# Stepwise mutation of a minibinder against a 4VR domain protein

The target was a bacterial 4-vinyl reductase (4VR) domain-containing protein.

Target sequence: MFRHFSAGYVEEVLGRGAAVVFQNGGRELGKEAGQMLYKPSTDEYLKEVVQFVRDSRIGILIPRQLDDKLLVVDLDECITCAGMASISKRICHFEVGFVAGITEVLIKKKPKAYETKCGANGEGTCQVTVELG

Starting binder: HSAEFKKLSPSDQRIVENAKEELEREMEELKIMHFEYFLRKEKSLSDAIEAFLINLPIINRYQKKARKSLEKNLTAKLIARNQ

In silico complex, binder last:
């Protein structure tokens, strides 16, 4: 079973820039979805996002932490790495981008986001951490 | 193709196009792996097909945006290397 984000010609050509390419794609999609799903209440907005992510079969989004500094979400059964054996590498670049895009709609500025756990790294789920300010 | 892409030599344009072709192949493999995952997760073939068809527009839209990002970033890198 293969995942194209872990290796391949794109990574060979771009080096460290390959993850950015895929994160950018995810962020644009996350912004589009977030704009369509937007609610003035943060809690209602996040509930809409959770439902969309499940209904579209992207995965199961579980907000773990939300305060004035961080948003931390798990993405169980994510489309990138669900059921994948560990390759000792974090590869969920789409999911990082998507969550960043969702968050950008909420906070109205481009946030810094990164993967803090990955199923492809043997960590049991995909976890994205977003710095809010 | 962007104006920046058109500034590249023919050989550098080929590098960008090869990278885009690899992206397309990897995205098709991803779609196959998603279908195999849905077959394992869902209780019936029809449920797996439904899950795949629901997810497919999302993956296709992601593919389109990733392709645009790839051309832009790789073109910029090749222009910078030629300076």
């Amino acid at each position: 079973m293969f995942r194209h984000f872990s290796a391949g010609y794109v990574e060979e050509v771009l080096g460290r820039g390959a993850a950015v390419v895929f994160q950018n794609g995810g962020r644009e999609l996350g912004k589009e979805a977030g704009q369509m799903l937007y609610k003035p209440s943060t809690d209602e907005y996040l509930k809409e996002v959770v439902q969309f992510v499940r209904d579209s079969r992207i995965g199961i989004l579980i907000p773990r932490q939300l305060d004035d500094k961080l948003l931390v979400v798990d993405l169980d059964e994510c489309i990138t790495c669900a059921g994948m054996a560990s390759i000792s590498k974090r590869i969920c670049h789409f999911e990082v981008g998507f969550v960043a895009g969702i968050t950008e709609v909420l906070i109205k500025k481009k946030p810094k986001a990164y993967e803090t756990k990955c199923g492809a790294n043997g960590e049991g789920t995909c976890q994205v951490t977003v710095e809010l300010g | 193709h962007s104006a920046e892409f058109k500034k590249l030599s023919p050989s550098d344009q080929r590098i960008v196009e090869n990278a885009k072709e690899e992206l397309e192949r990897e995205m098709e493999e991803l779609k196959i792996m998603h279908f195999e995952y849905f077959l394992r997760k869902e209780k019936s073939l029809s449920d797996a097909i439904e899950a795949f068809l629901i997810n497919l527009p999302i993956i296709n839209r992601y593919q389109k945006k990733a392709r645009k990002s790839l051309e832009k970033n790789l073109t910029a890198k090749l222009i910078a290397r030629n300076q």

All structures and binding effects below were predicted by computation, and experiments might show otherwise.

## Step 1: methionine in place of Glu22

In the starting binder, the first parent, Glu22 of helix 2 rested against target Tyr9. Methionine was assessed here, and the verdict was a large loss in predicted binding. The variant could not be placed reliably on the target, leaving the cause unclear.

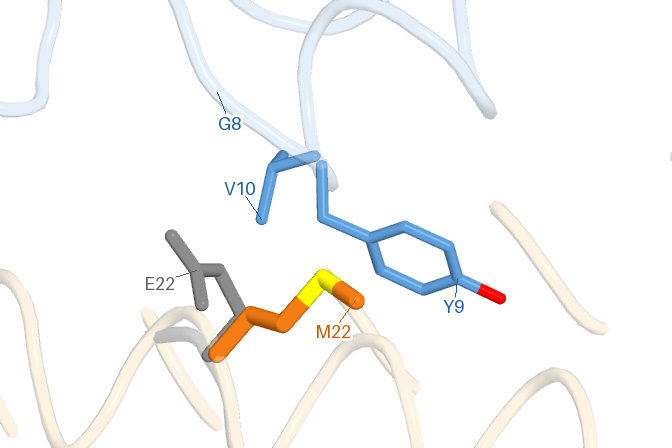
Methionine (orange) in place of Glu22 (gray), overlaid on the parent's pose, with target Gly8, Tyr9 and Val10 in blue. These views use one predicted model apiece and draw its polar contacts as dashes; the description keeps to bonds found in a majority of the models.

## Step 2: glutamine in place of Leu70

Leu70, in binder helix 3, contacted target Val10 and Val21. Given glutamine instead, the binder was predicted to engage the target much less readily. No dependable pose emerged. A polar amide was probably a poor partner for these valines, which favor hydrocarbon neighbors.

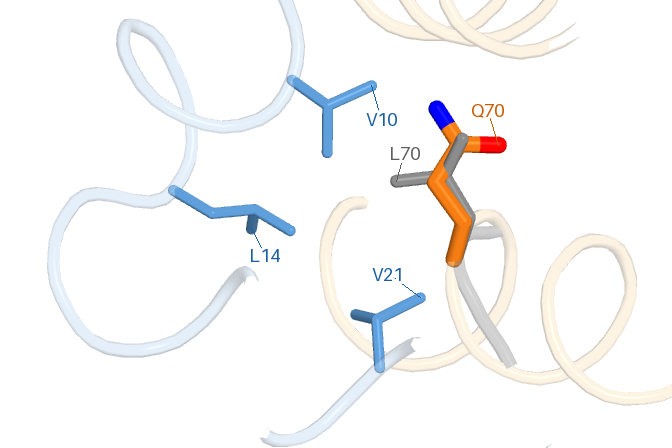
Glutamine in place of Leu70, overlaid on the parent's pose, with target Val10, Leu14 and Val21.

## Step 3: phenylalanine in place of Met27

Met27, in binder helix 2, had no consistent target contact. The predicted binding outcome for phenylalanine, relative to the parent, was a gain, and the mutation was kept. The ring grazed target Phe2 and Phe22, while binder Asn73 lost contact with target Val21. Aromatic packing may have helped, although such light contact was a weak explanation.

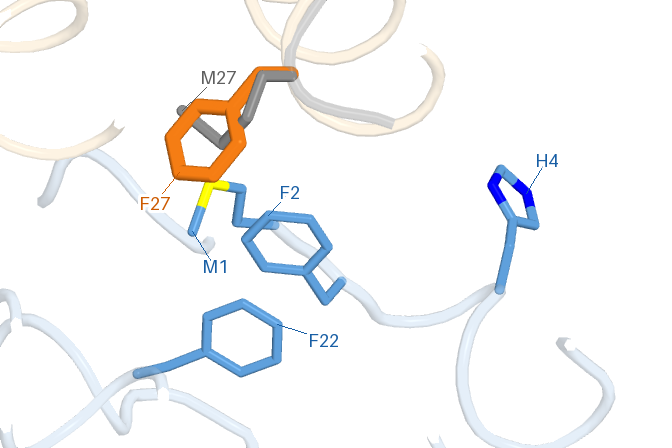
Phenylalanine in place of Met27, with target Met1, Phe2, His4 and Phe22.

## Step 4: valine in place of Phe27

The new parent's Phe27 lay at the edge of target Phe2 and Phe22. Carrying valine there, the binder formed a far weaker predicted interaction than the parent. Its placement was uncertain. Short and β-branched, valine may have both fallen short of the target rings and destabilized helix 2.

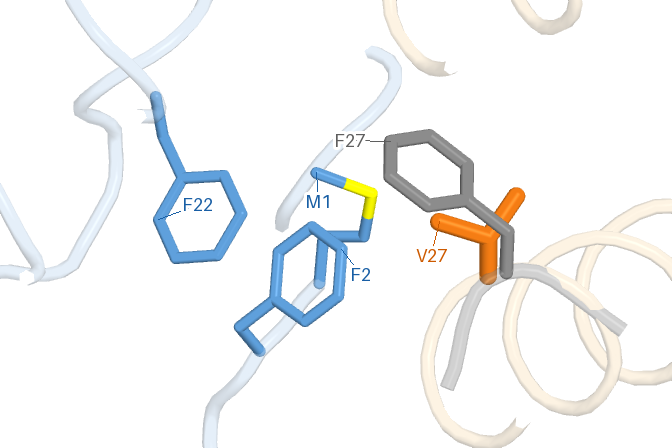
Valine in place of Phe27, overlaid on the parent's pose, with target Met1, Phe2 and Phe22.

## Step 5: glycine in place of Tyr62

Tyr62, in binder helix 3, lay against target Phe22, Gly25 and Phe94. Glycine greatly weakened predicted binding, and no reliable complex was obtained. Removing the ring probably left a hydrophobic hollow unfilled, and glycine may also have loosened the helix.

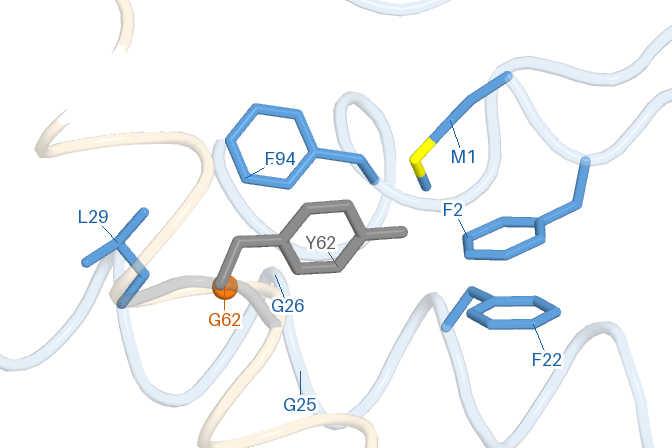
Glycine in place of Tyr62, overlaid on the parent's pose, with target residues including Phe22, Gly25 and Phe94.

## Step 6: arginine in place of His34

His34, in binder helix 2, touched target Ile79 and hydrogen-bonded to its backbone. The verdict on arginine was a predicted gain, and this variant became the parent. Arg34 still touched Ile79 but bonded to the backbone of target Arg57. That target residue also gained a salt bridge with binder Glu42 and lost contact with binder Ile54. The longer side chain, rich in hydrogen-bond donors, plausibly reached backbone carbonyls more easily.

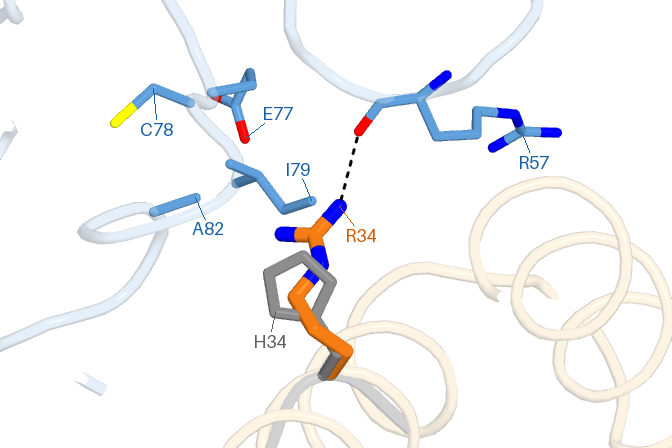
Arginine in place of His34, with target Arg57, Glu77, Cys78, Ile79 and Ala82.

## Step 7: serine in place of Asn55

Asn55, in binder helix 3, hydrogen-bonded to the backbone of target Ser56 and Arg57 and leaned on the latter. With serine, the binder was expected to bind far less readily. No trustworthy pose was available to show why. The short hydroxyl side chain may itself have been unfavorable here, so lost hydrogen bonds need not have been the cause.

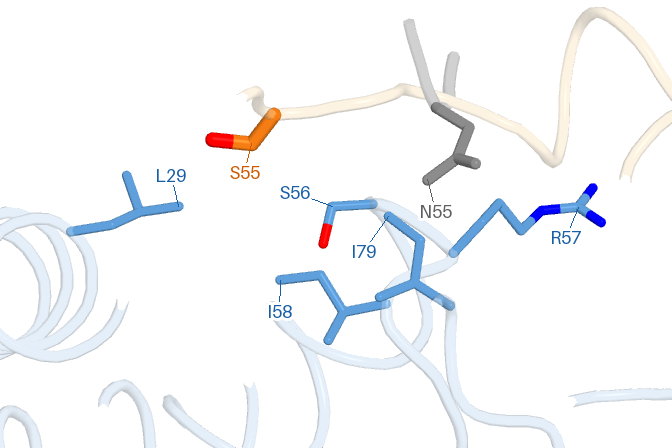
Serine in place of Asn55, overlaid on the parent's pose, with target residues including Ser56, Arg57 and Ile58.

## Step 8: leucine in place of Lys65

Lys65, in binder helix 3, contacted target Gly25 and Glu28 and formed a salt bridge with target Glu32. Against the parent, the computed outcome for leucine was a gain, and it was carried forward. Leu65 gave up the salt bridge, kept the other contacts and added target Leu29. Elsewhere, binder Phe27 settled against target Phe22, while binder Tyr37 and Ser69 lost hydrogen bonds to target Glu77 and Val21, respectively. Nonpolar packing on this target helix apparently outweighed the ion pair.

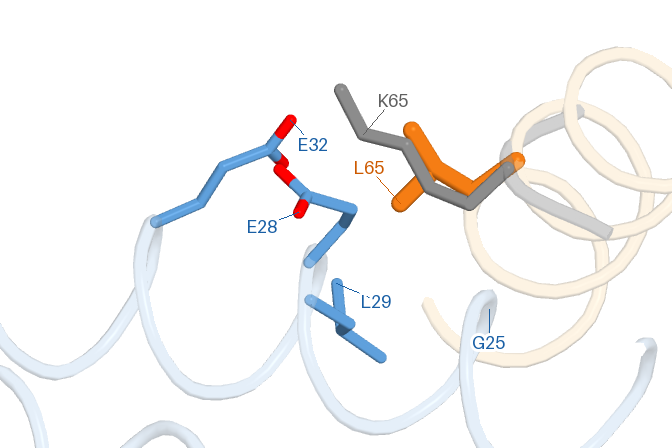
Leucine in place of Lys65, with target Gly25, Glu28, Leu29 and Glu32.

## Step 9: threonine in place of Arg40

Arg40, in binder helix 2, only brushed target Gly83. Carrying threonine, the binder roughly matched the parent in predicted affinity, and the parent was retained. Thr40 had no persistent contact, although binder Leu30 met target His4 and binder Ser69 regained its bond to target Val21. The arginine's glancing contact probably contributed little.

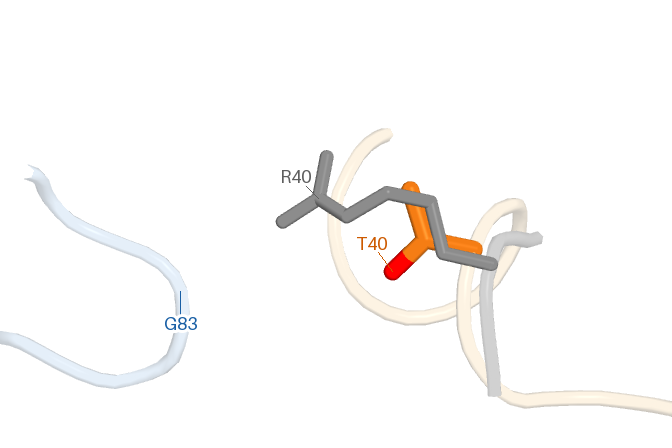
Threonine in place of Arg40, with target Gly83.

## Step 10: phenylalanine in place of Tyr62

Binder Tyr62 still sat against target Phe22, Gly25 and Phe94. Phenylalanine had essentially no effect on predicted binding and was not adopted. It touched the same residues, which, together with the glycine result, suggested that the ring mattered and the hydroxyl was dispensable.

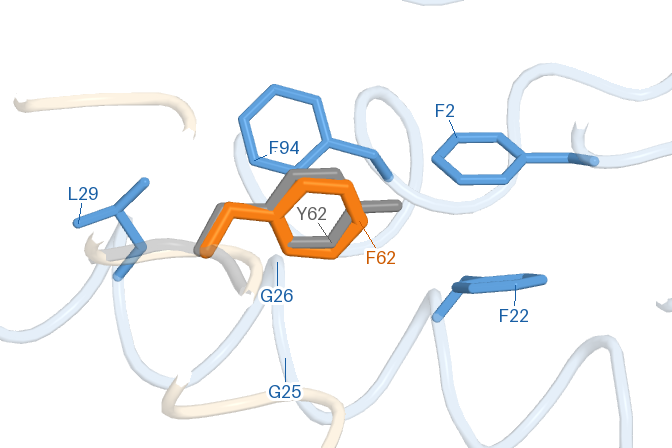
Phenylalanine in place of Tyr62, with target residues including Phe22, Gly25 and Phe94.

## Step 11: glycine in place of Arg25

Arg25, in binder helix 2, made no lasting target contact. Glycine was assessed, the predicted effect was neutral, and the parent stood. The new residue also lacked contacts; binder Glu26 gained a backbone hydrogen bond to target Phe5, and binder Tyr62 lost target Phe22. Lying outside the interface probably made this position tolerant.

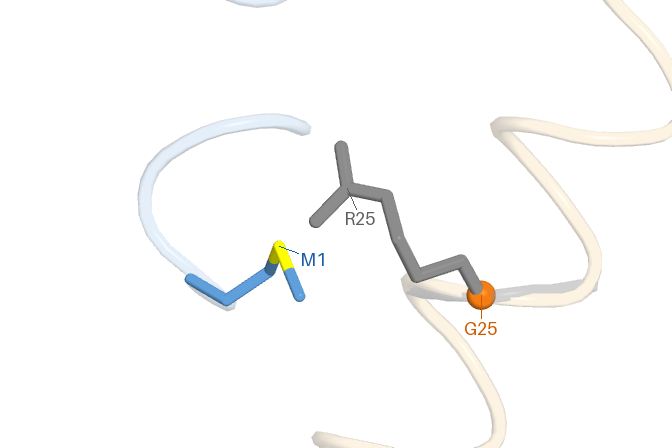
Glycine in place of binder Arg25, with target Met1.

## Step 12: lysine in place of Phe27

Binder Phe27 now rested on target Phe22. With lysine there, the binder was predicted to bind less readily. Lys27 found no stable partner, although binder Ser69 and Asn73 regained contacts with target Val21. Lost aromatic packing likely explained the decline, and lysine's better fit to a helix may have made it milder than with valine.

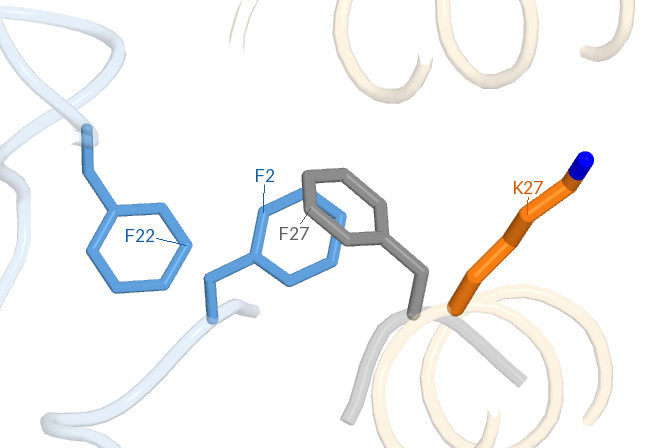
Lysine in place of Phe27, with target Phe2 and Phe22.

## Step 13: proline in place of Glu42

Glu42, in the binder loop after helix 2, formed a salt bridge with target Arg57. The modelled outcome for proline, compared with the parent, was a large loss. Pro42 made no regular contact, the pose shifted, and binder Glu26 and Leu74 parted from target Phe5 and Val13, respectively. Proline's constrained backbone may have reshaped the loop and displaced the helices.

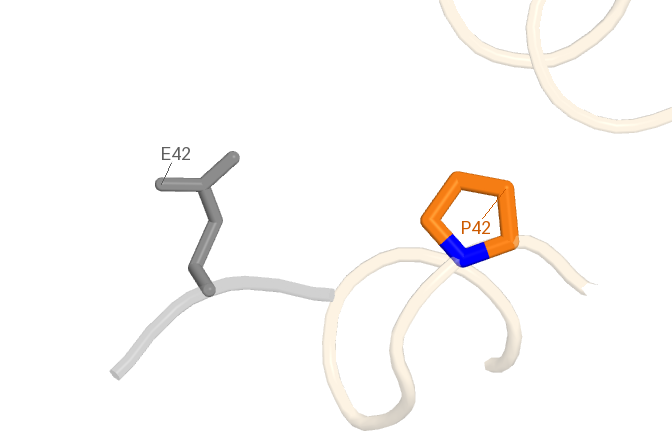
Proline in place of Glu42, with the parent overlaid on the new pose and no target residue near enough to draw.

## Step 14: phenylalanine in place of Leu30

Leu30, in binder helix 2, contacted target Phe2 and Ile79. With phenylalanine, the predicted interaction was about as strong as the parent's, and leucine stayed. Phe30 kept the same partners, but binder Phe27 lost target Phe22. Binder Arg34 traded backbone bonds with target Glu77 and Cys78 for bonding to Ile79, and binder Ser69 bonded to target Val21. The extra bulk seemed to be absorbed without net benefit.

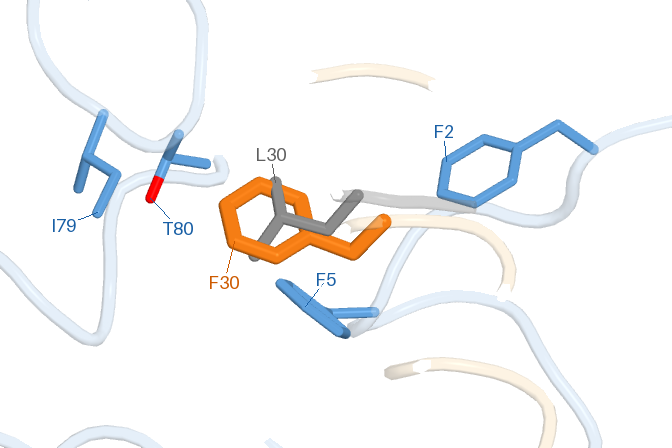
Phenylalanine in place of Leu30, with target Phe2, Phe5, Ile79 and Thr80.

## Step 15: histidine in place of Tyr37

Tyr37, in binder helix 2, lay across target Glu77, Ala82 and Gly83. Histidine left predicted binding about the same and was not kept. His37 touched Glu77 and Ala82 but not Gly83, so a smaller ring apparently covered enough of this target loop.

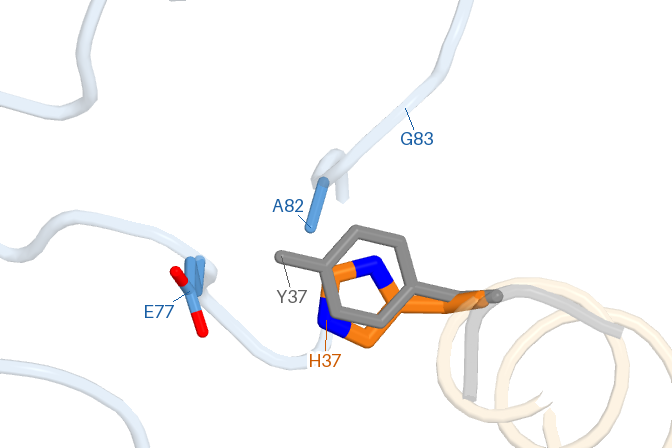
Histidine in place of Tyr37, with target Glu77, Ala82 and Gly83.

## Step 16: lysine in place of Glu42

This mutation reversed the charge of binder Glu42, the salt-bridge partner of target Arg57. The computed verdict was neutral, and the parent remained. Lys42 sat near Arg57 despite their like charges. The salt bridge therefore seemed to be worth little, pointing to backbone geometry as the source of proline's penalty.

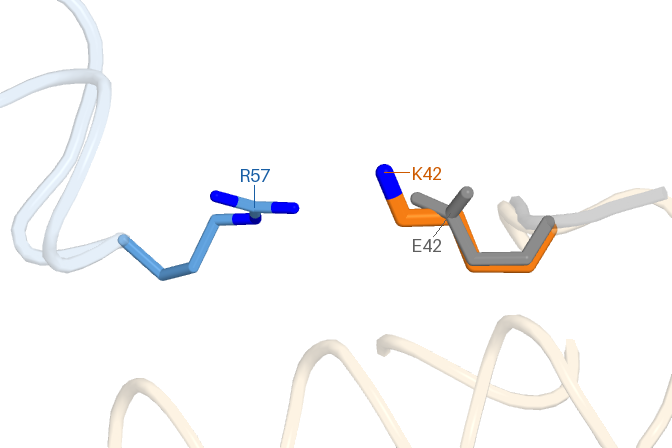
Lysine in place of Glu42, with target Arg57.

## Step 17: glycine in place of Asn55

Binder Asn55 still bonded to the backbone of target Ser56 and Arg57. Given glycine, the binder was predicted to bind much as before, and asparagine was retained. Gly55 only skimmed those residues. The binder lost its Glu42 salt bridge and the contact of Ile54 with target Ser56, while its Ser69 bonded to target Val21. The amide's hydrogen bonds thus appeared dispensable, and the contacts did not explain why serine fared so much worse.

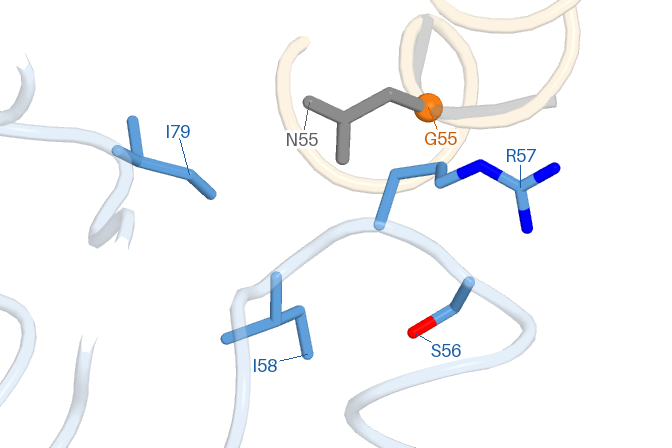
Glycine in place of Asn55, with target Ser56, Arg57, Ile58 and Ile79.

## Final design and target preferences

The best design came from step 8 and combined phenylalanine in place of Met27, arginine in place of His34 and leucine in place of Lys65. Its predicted binding was far better than that of the starting binder, and its interface was modelled with confidence.

Final sequence: HSAEFKKLSPSDQRIVENAKEELEREFEELKIMRFEYFLRKEKSLSDAIEAFLINLPIINRYQKLARKSLEKNLTAKLIARNQ

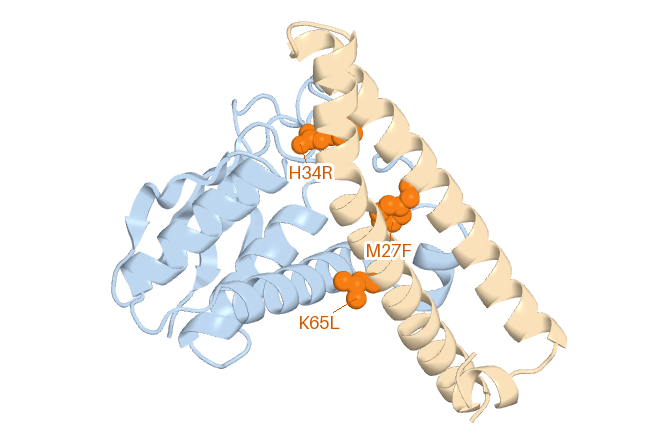
The final complex, with the target in pale blue, the binder in pale orange and side chains differing from the start as orange spheres.

The predictions favored a binder whose helices 2 and 3 covered the target's nonpolar surfaces. They called for an aromatic ring at binder position 62, against target Phe22, Gly25 and Phe94, and phenylalanine at 27, beside target Phe22. Leucine was preferred at 65, against target Leu29, and at 70, against target Leu14 and Val21. Among polar residues, arginine was favored at 34, where it ultimately bonded to the backbone of target Arg57, Glu77 and Cys78. Glutamate was favored over methionine at 22, for unclear reasons.

Binder positions 25, 30, 37 and 40 accepted the replacements tried without predicted benefit, as did 42 with lysine and 55 with glycine. The predictions argued against removing the ring at 62, and against glutamine at 70, valine or lysine at 27, serine at 55 and proline in the loop at 42.